The target is 3-dehydroquinate dehydratase from Bacillota: MKRVLVILGPNLNMVGVREKGVYGDETAESINLQILEHAQKLGYSCEIFQSNHEGDIIDKIHACRGNYDGVVLNAGALTHYSYALHDAIACVRIPFVETHMSNIHAREEFRHKSVIADVCAGQICGFGKFSYFLALDALKNLM

The starting antibody Fv, with its heavy chain (HC) and light chain (LC) each numbered sequentially: VH: QVQLVQSGAEVKKPGASVKVSCKASGYDFPAAFTHWVRQAPGQGLEWMGYIFPAMNLIKYNEKFKGKATMTSDTSASTAYMELSSLRSDDTAVYYCARELEELRDLDYWGQGTTVTVSS VL: DIVMTQSPSTLSASVGDRVTITCKASQSIRYDLAWYQQKPGKAPKLLISDASYLQSGVPSRFSGSGSGTEFTLTISSLQPDDFATYFCQQYKSDPRTFGQGTKLEIK

In silico complex, binder last:
Amino acid sequence: MKRVLVILGPNLNMVGVREKGVYGDETAESINLQILEHAQKLGYSCEIFQSNHEGDIIDKIHACRGNYDGVVLNAGALTHYSYALHDAIACVRIPFVETHMSNIHAREEFRHKSVIADVCAGQICGFGKFSYFLALDALKNLM
Amino acid sequence: QVQLVQSGAEVKKPGASVKVSCKASGYDFPAAFTHWVRQAPGQGLEWMGYIFPAMNLIKYNEKFKGKATMTSDTSASTAYMELSSLRSDDTAVYYCARELEELRDLDYWGQGTTVTVSS
Amino acid sequence: DIVMTQSPSTLSASVGDRVTITCKASQSIRYDLAWYQQKPGKAPKLLISDASYLQSGVPSRFSGSGSGTEFTLTISSLQPDDFATYFCQQYKSDPRTFGQGTKLEIK
């Protein structure tokens, strides 16, 4: 059984169409449950980790060695400026799929550049919550 | 709980300056955009610009360039907007509002700060 | 700058009525449009994102539709709490711009 980690960057625990509540709503909690369900259908053991702190995310990435086989990463704004995140990904040598809900290339100019893209296996953006599902599917051919 | 709490009402004379504050809580302030929007009495909403503290990015609506100065203090989770060389047509309610990463709308707003410029 | 034009400027209606507010963009904004409700003395409240995506806690009688240059906000059965001013806002490009507002009044 492949072990997959989904990492969510700053404020991504707050993303959703509706506030917290019933599971039928598109809250962050609802999206996370759908990610876990999709991973189960793919036969993965899956963990979701979220932090607002760059250092926590770096430490979690370093801990991936020997503990996870692939990573789905939405680093939020860190995507565009965290070279420390870039180096952490490069060190652990497992496949990372860079993931964004929005189409970052249709947004502000600074979002067009990902400082982590060249150390990830690929980039999936612009499909809302389905970006995560597609990223999980992509990992199947990378692990 | 997400909150944006703004500083209180200000009464100023023409030519003075005012600095409005917007204190954020319940989220990672530097990794979100804080927008400023003004509303003159009986009028609609007008976008003034935003600050994104994590990257030191500031974008002004050209109409307010030179009038407004946006800054932030990340240790206090507070955004500021200073208006200089106040005129009577700067009389308005000034709102701060949050934009999250991955979303583009303004989902939480401060209560507004009334700035009155009168002689 | 993308100009957002709302119509009507003022709308008088009765409780139970179906009301429609229109917002027109001067150029295509795809679906990058939000609707806000503002009551007197209060900050605006986000109702709808991405033209049609209803926010949590907003009653299901509110709906949005449209893409490109023409958008509508519909209240299917007007309630007393719905008397307010409504603004559309585009976020396709900077400067972000609002419509001039539609004041919904009790008839």

All structures and binding effects here are computational predictions, not measurements.

## Variant 1: HC Arg104

HC p.Arg104Glu, in CDR-H3, is predicted to bind more tightly than the starting Fv. The original arginine lies against target Arg107, putting two positive charges together. Glutamate keeps the packing and forms a salt bridge, so either relief of repulsion or the new attraction could be responsible. This variant becomes the parent sequence.

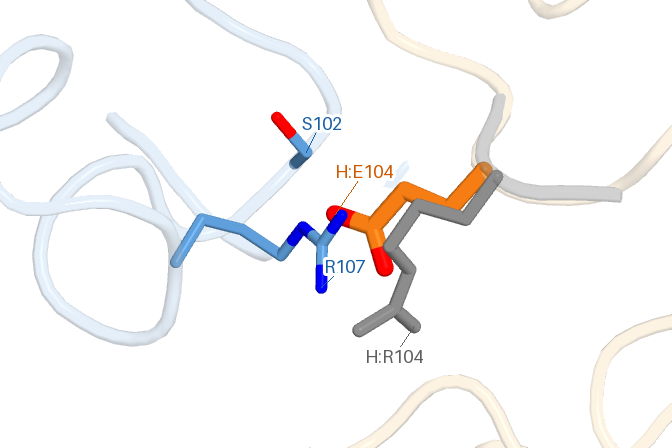
HC p.Arg104Glu, with the old side chain in gray, the new one in orange, and target Ser102 and Arg107 in blue. Only one of the repeated predictions is pictured each time, with dashes for its possible hydrogen bonds; the text follows the consensus of the predictions, so the two can differ.

## Variant 2: HC Ala32 and LC Gln55

Combining HC p.Ala32Tyr in CDR-H1 with LC p.Gln55Asp in CDR-L2 gives an Fv predicted to bind far more weakly. In the parent sequence, which is retained, the alanine grazes target Asn11 and the glutamine hydrogen-bonds to target Arg18. The variant cannot be placed reliably on the target, so the cause is unclear.

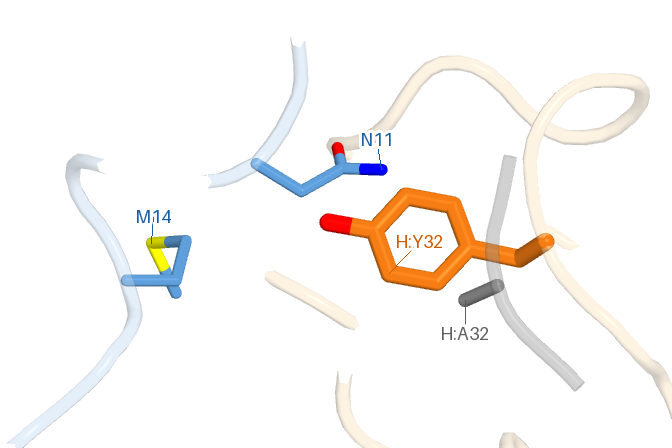
HC p.Ala32Tyr with target Asn11 and Met14.

## Variant 3: HC Glu104 and LC Asp94

With HC p.Glu104Met and the CDR-L3 replacement LC p.Asp94Phe, predicted binding is about the same. Methionine still rests on target Arg107 but cannot form the salt bridge, while phenylalanine exchanges a like-charge encounter with target Glu108 for packing. The effects may cancel, or both may be small. Neither replacement is kept.

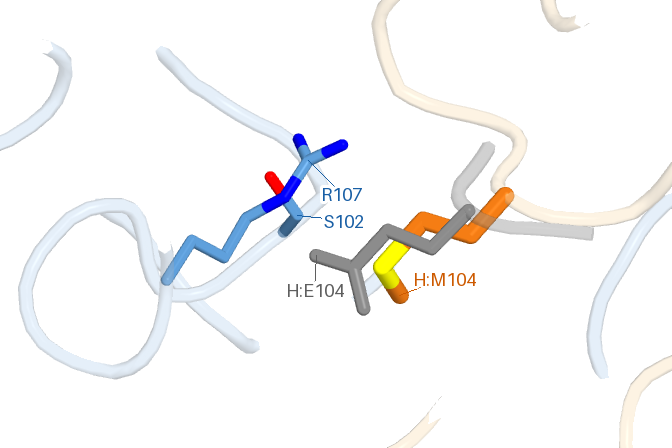
HC p.Glu104Met with target Ser102 and Arg107.

## Variant 4: HC Tyr27

HC p.Tyr27Asp, in CDR-H1, is predicted to bind much more weakly and is dropped. Tyrosine lies against target Met14, whereas aspartate only skims target Asn11. A short, charged side chain is probably a poor substitute for a ring beside methionine. Farther away, LC Gln55 loses its hydrogen bond to target Arg18.

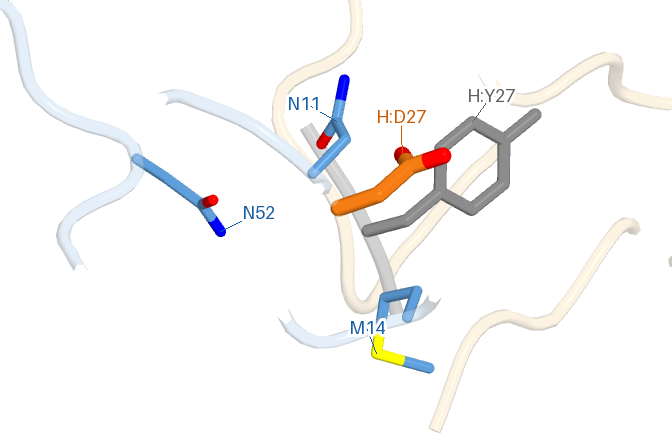
HC p.Tyr27Asp with target Asn11, Met14 and Asn52.

## Variant 5: HC Leu100

The CDR-H3 variant HC p.Leu100Lys is predicted to bind far more weakly. Leucine nestles against target Asn11 and Met14, but lysine makes only a glancing contact with target Val17. The binding pose shifts, and HC Tyr27 also leaves target Met14, suggesting that this partly hydrophobic patch accommodates the charge badly. Leucine stays.

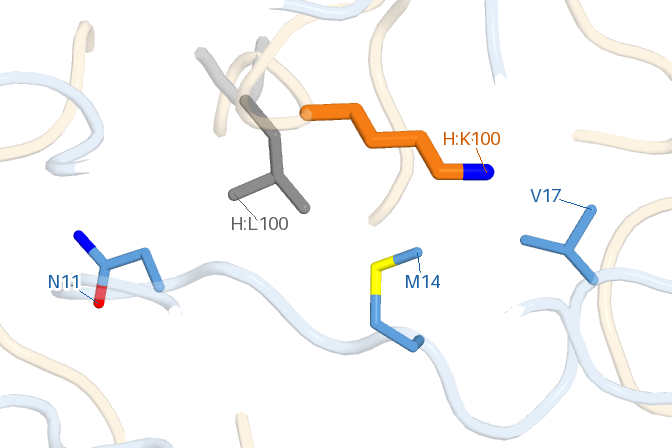
HC p.Leu100Lys with target Asn11, Met14 and Val17.

## Variant 6: HC Asp28

HC p.Asp28Ser, in CDR-H1, is predicted to bind more tightly and joins the parent sequence. Both residues contact target Asn52 and hydrogen-bond through their backbone to target Asn11, so the contacts do not explain the gain. A neutral side chain may simply be easier to remove from water.

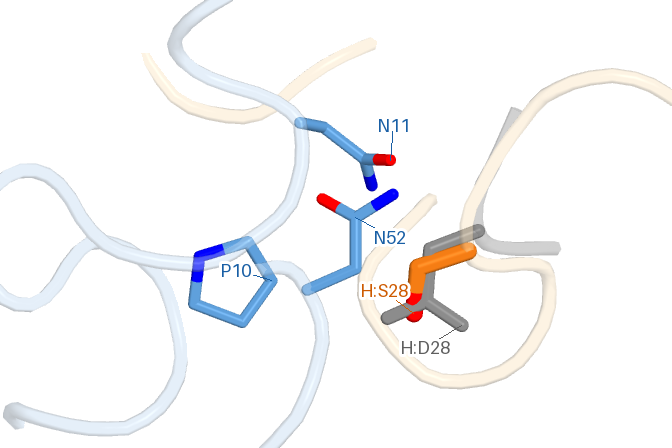
HC p.Asp28Ser with target Pro10, Asn11 and Asn52.

## Variant 7: HC Tyr27 and LC Leu54

An Fv carrying HC p.Tyr27Ile and LC p.Leu54Pro is predicted to bind much more weakly. Isoleucine gives up the tyrosine's packing with target Met14 and merely brushes target Asn11 and Asn52. In CDR-L2, proline loses the leucine's contact with target Tyr23 and may constrain the loop. Either could be responsible, and both are discarded.

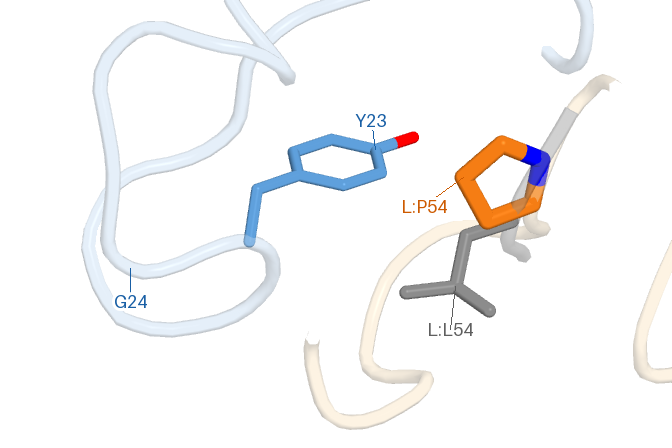
LC p.Leu54Pro with target Tyr23 and Gly24.

## Variant 8: HC Glu104

HC p.Glu104Leu leaves predicted binding essentially unchanged, so glutamate stays. Leucine packs against target Arg107 without the salt bridge, and HC Glu99 loses its bridge to that residue too. This suggests that the gain in variant 1 comes mainly from removing the arginine.

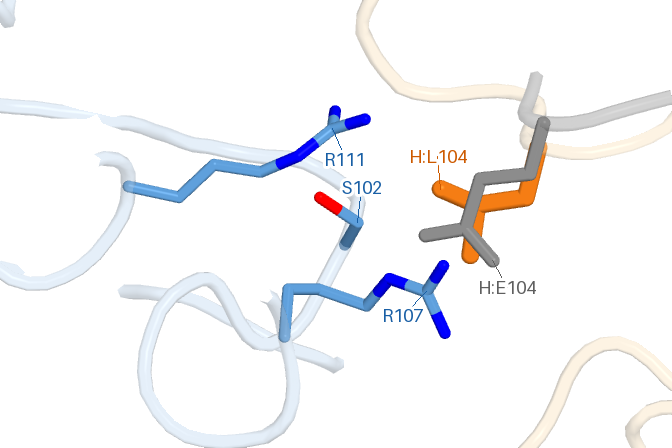
HC p.Glu104Leu with target Ser102, Arg107 and Arg111.

## Variant 9: HC Ala31

HC p.Ala31Met, in CDR-H1, is predicted to bind about as tightly as the parent sequence and is not adopted. Alanine touches target Pro10, while methionine also reaches target Ala77, Leu78 and Tyr81. Losses elsewhere may offset that packing, including HC Tyr27 against target Met14 and the salt bridge from HC Glu99 to target Arg111.

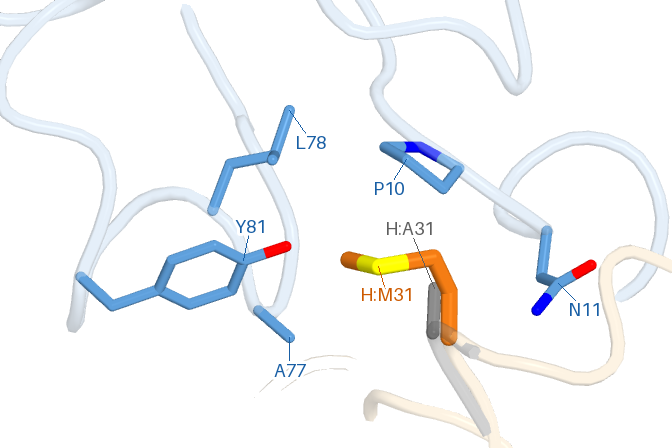
HC p.Ala31Met with target Pro10, Ala77, Leu78 and Tyr81.

## Variant 10: HC Glu99 and HC Leu103

With HC p.Glu99Gln and HC p.Leu103Asp together in CDR-H3, the Fv is predicted to bind more weakly. Glutamine forfeits the salt bridges to target Arg107 and Arg111. Aspartate trades the leucine's packing against target Val15 and Arg18 for a salt bridge to the latter. The lost charge at HC position 99 is a plausible cause, though it is not tested alone. The parent sequence stands.

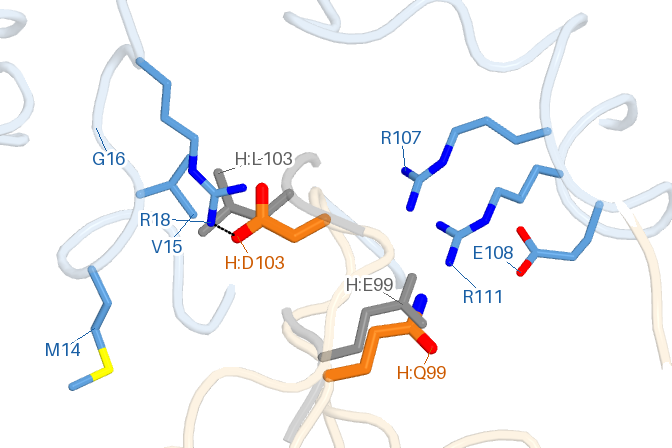
HC p.Glu99Gln and HC p.Leu103Asp with target Val15, Arg18, Arg107 and Arg111.

## Variant 11: HC Leu103

HC p.Leu103Phe makes little difference to predicted binding and is not kept. The ring maintains contact with target Arg18 and reaches target Lys20 in place of Val15. LC Asp50 gains a salt bridge to that lysine while HC Tyr27 loses target Met14, which looks like an even exchange.

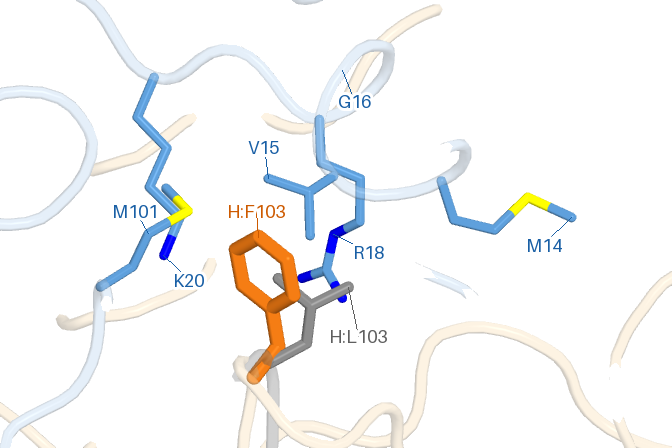
HC p.Leu103Phe with target Val15, Arg18 and Lys20.

## Variant 12: HC Phe33 and LC Asp94

The pairing of HC p.Phe33Leu and LC p.Asp94Tyr is predicted to bind more tightly, and both enter the parent sequence. In CDR-H1, leucine keeps the contact with target Phe110 but gives up target Arg111. Tyrosine replaces a negative charge near target Glu108 with packing and a hydrogen bond, and HC Tyr50 now meets that glutamate too. Better complementarity there may explain the gain, but neither replacement can be credited separately.

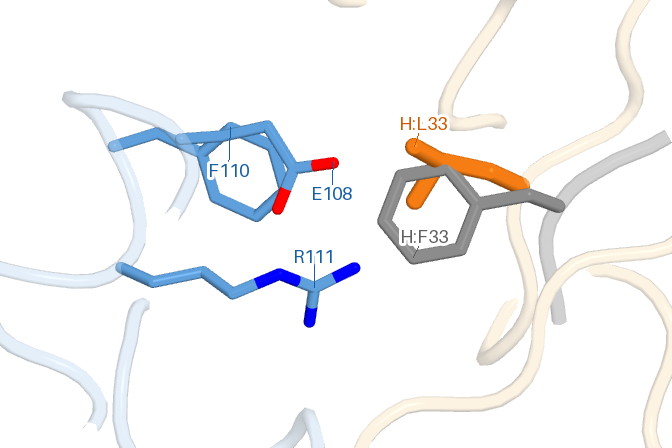
HC p.Phe33Leu with target Glu108, Phe110 and Arg111.

## Variant 13: HC Ala31 and HC Tyr50

HC p.Ala31Trp plus HC p.Tyr50Ile is predicted to bind more weakly and is set aside. Like methionine, tryptophan extends beyond target Pro10 to Ala77, Leu78 and Tyr81. In CDR-H2, however, isoleucine loses the tyrosine's packing against target Glu108 and Phe110. That loss may dominate, although the bulky tryptophan could carry its own cost.

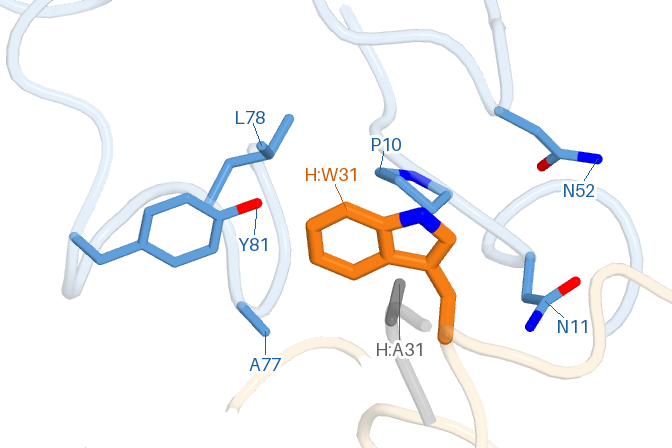
HC p.Ala31Trp with target Pro10, Ala77, Leu78 and Tyr81.

## Variant 14: HC Glu102 and LC Ser52

After HC p.Glu102Gln and LC p.Ser52Lys, the Fv is predicted to bind more weakly. The CDR-H3 glutamate hydrogen-bonds to target Asn74 and Ser102 and to the target backbone at Met101 and Ser102. Glutamine loses the bonds to Ser102, perhaps because its amide puts a donor where an acceptor is needed. In CDR-L2, lysine loses the serine's contact with target Lys20, possibly through repulsion. Either could contribute, and neither is kept.

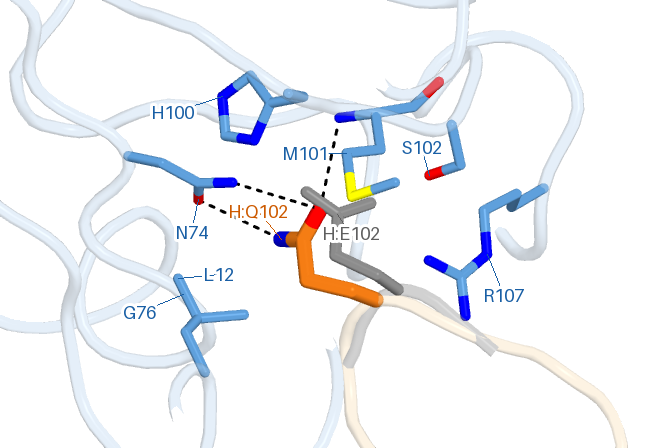
HC p.Glu102Gln with target Leu12, Asn74, Met101 and Ser102.

## Variant 15: HC Leu103 and LC Ser49

Predicted binding holds roughly level with HC p.Leu103Asp and the framework replacement LC p.Ser49Glu. Target Arg18 loses both the leucine's packing and the serine's hydrogen bond, though aspartate keeps the backbone bond to target Arg107. The contacts do not show why this costs so little, but the tolerance of aspartate points toward HC p.Glu99Gln as the problem in variant 10. The parent sequence is unchanged.

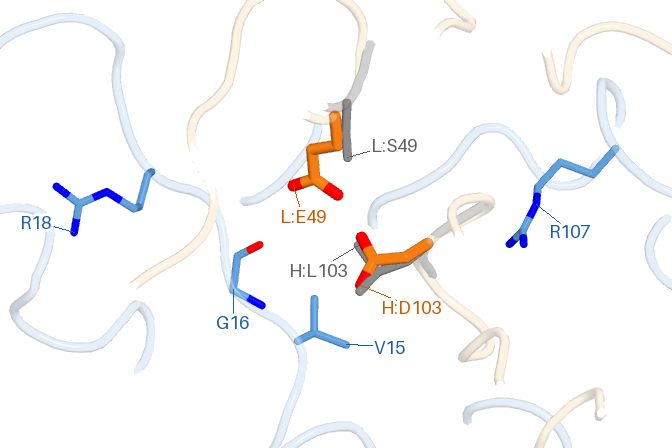
HC p.Leu103Asp and LC p.Ser49Glu with target Gly16, Arg18 and Arg107.

## Variant 16: HC Phe52 and LC Tyr53

The variant with HC p.Phe52Pro and LC p.Tyr53Phe is predicted to bind more weakly and is dropped. Proline removes the CDR-H2 ring that sits against target Ala77, Tyr81 and Phe110. The CDR-L2 tyrosine lies along target Arg18, Glu19 and Lys20, whereas phenylalanine only grazes Glu19. Lost packing on either chain could account for the result.

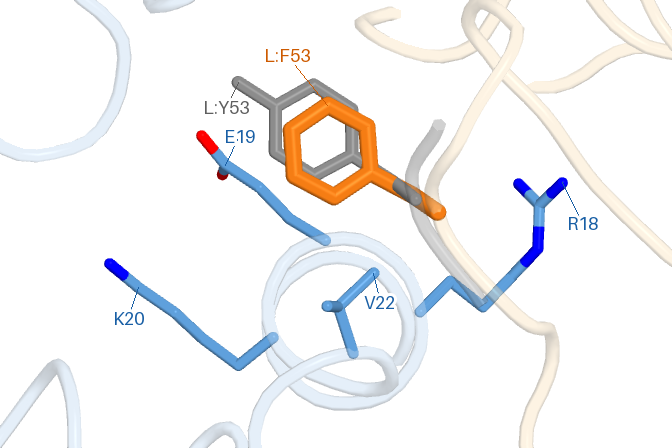
LC p.Tyr53Phe with target Arg18, Glu19 and Lys20.

## Variant 17: HC Leu103

HC p.Leu103Glu is predicted to bind much like the parent sequence and is not adopted. Glutamate rests against target Arg18 as leucine does, without forming a salt bridge, and the backbone bond to target Arg107 is lost. Side-chain identity appears to matter little here.

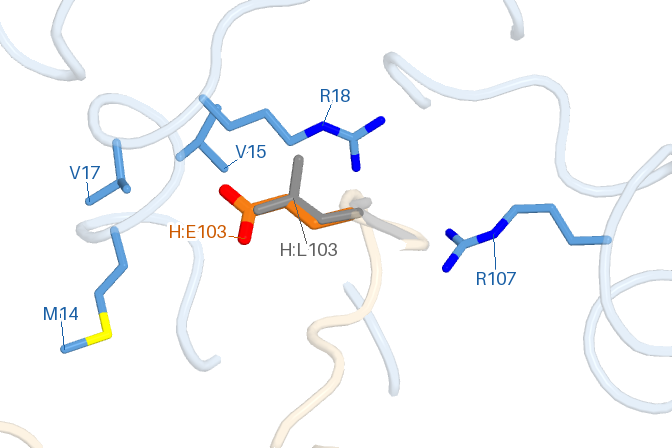
HC p.Leu103Glu with target Val15, Arg18 and Arg107.

## What the predictions favor

Variant 12 is the best overall and is predicted to bind far more tightly than the starting Fv. It carries HC p.Asp28Ser, HC p.Phe33Leu, HC p.Arg104Glu and LC p.Asp94Tyr: VH: QVQLVQSGAEVKKPGASVKVSCKASGYSFPAALTHWVRQAPGQGLEWMGYIFPAMNLIKYNEKFKGKATMTSDTSASTAYMELSSLRSDDTAVYYCARELEELEDLDYWGQGTTVTVSS VL: DIVMTQSPSTLSASVGDRVTITCKASQSIRYDLAWYQQKPGKAPKLLISDASYLQSGVPSRFSGSGSGTEFTLTISSLQPDDFATYFCQQYKSYPRTFGQGTKLEIK

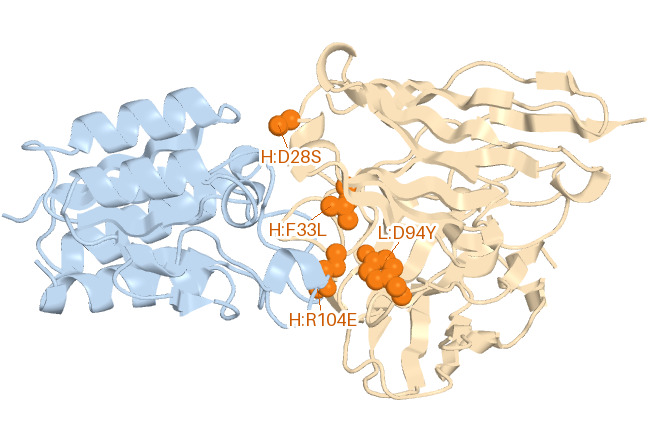
The whole final complex, with the target in pale blue, the binder in pale orange and the replaced side chains as orange spheres.

The predictions favor an acidic CDR-H3, with HC Glu99 pairing with target Arg107 and Arg111, and HC Glu102 hydrogen-bonding around target Asn74, Met101 and Ser102. They also favor HC Tyr50 and Phe52 against target Phe110, and LC Tyr53 along the target loop from Arg18 to Lys20. Support for these residues comes from paired replacements, as it does for HC Leu33 together with LC Tyr94.

Single replacements give clearer guidance. Around target Asn11 and Met14, the predictions favor an aromatic HC Tyr27, a hydrophobic HC Leu100 and a small, neutral HC Ser28. HC position 104 accepts glutamate or leucine, HC position 103 tolerates varied chemistry, and extra bulk at HC position 31 brings no evident gain. The main things to avoid are charges at HC positions 27 and 100 and an arginine facing target Arg107.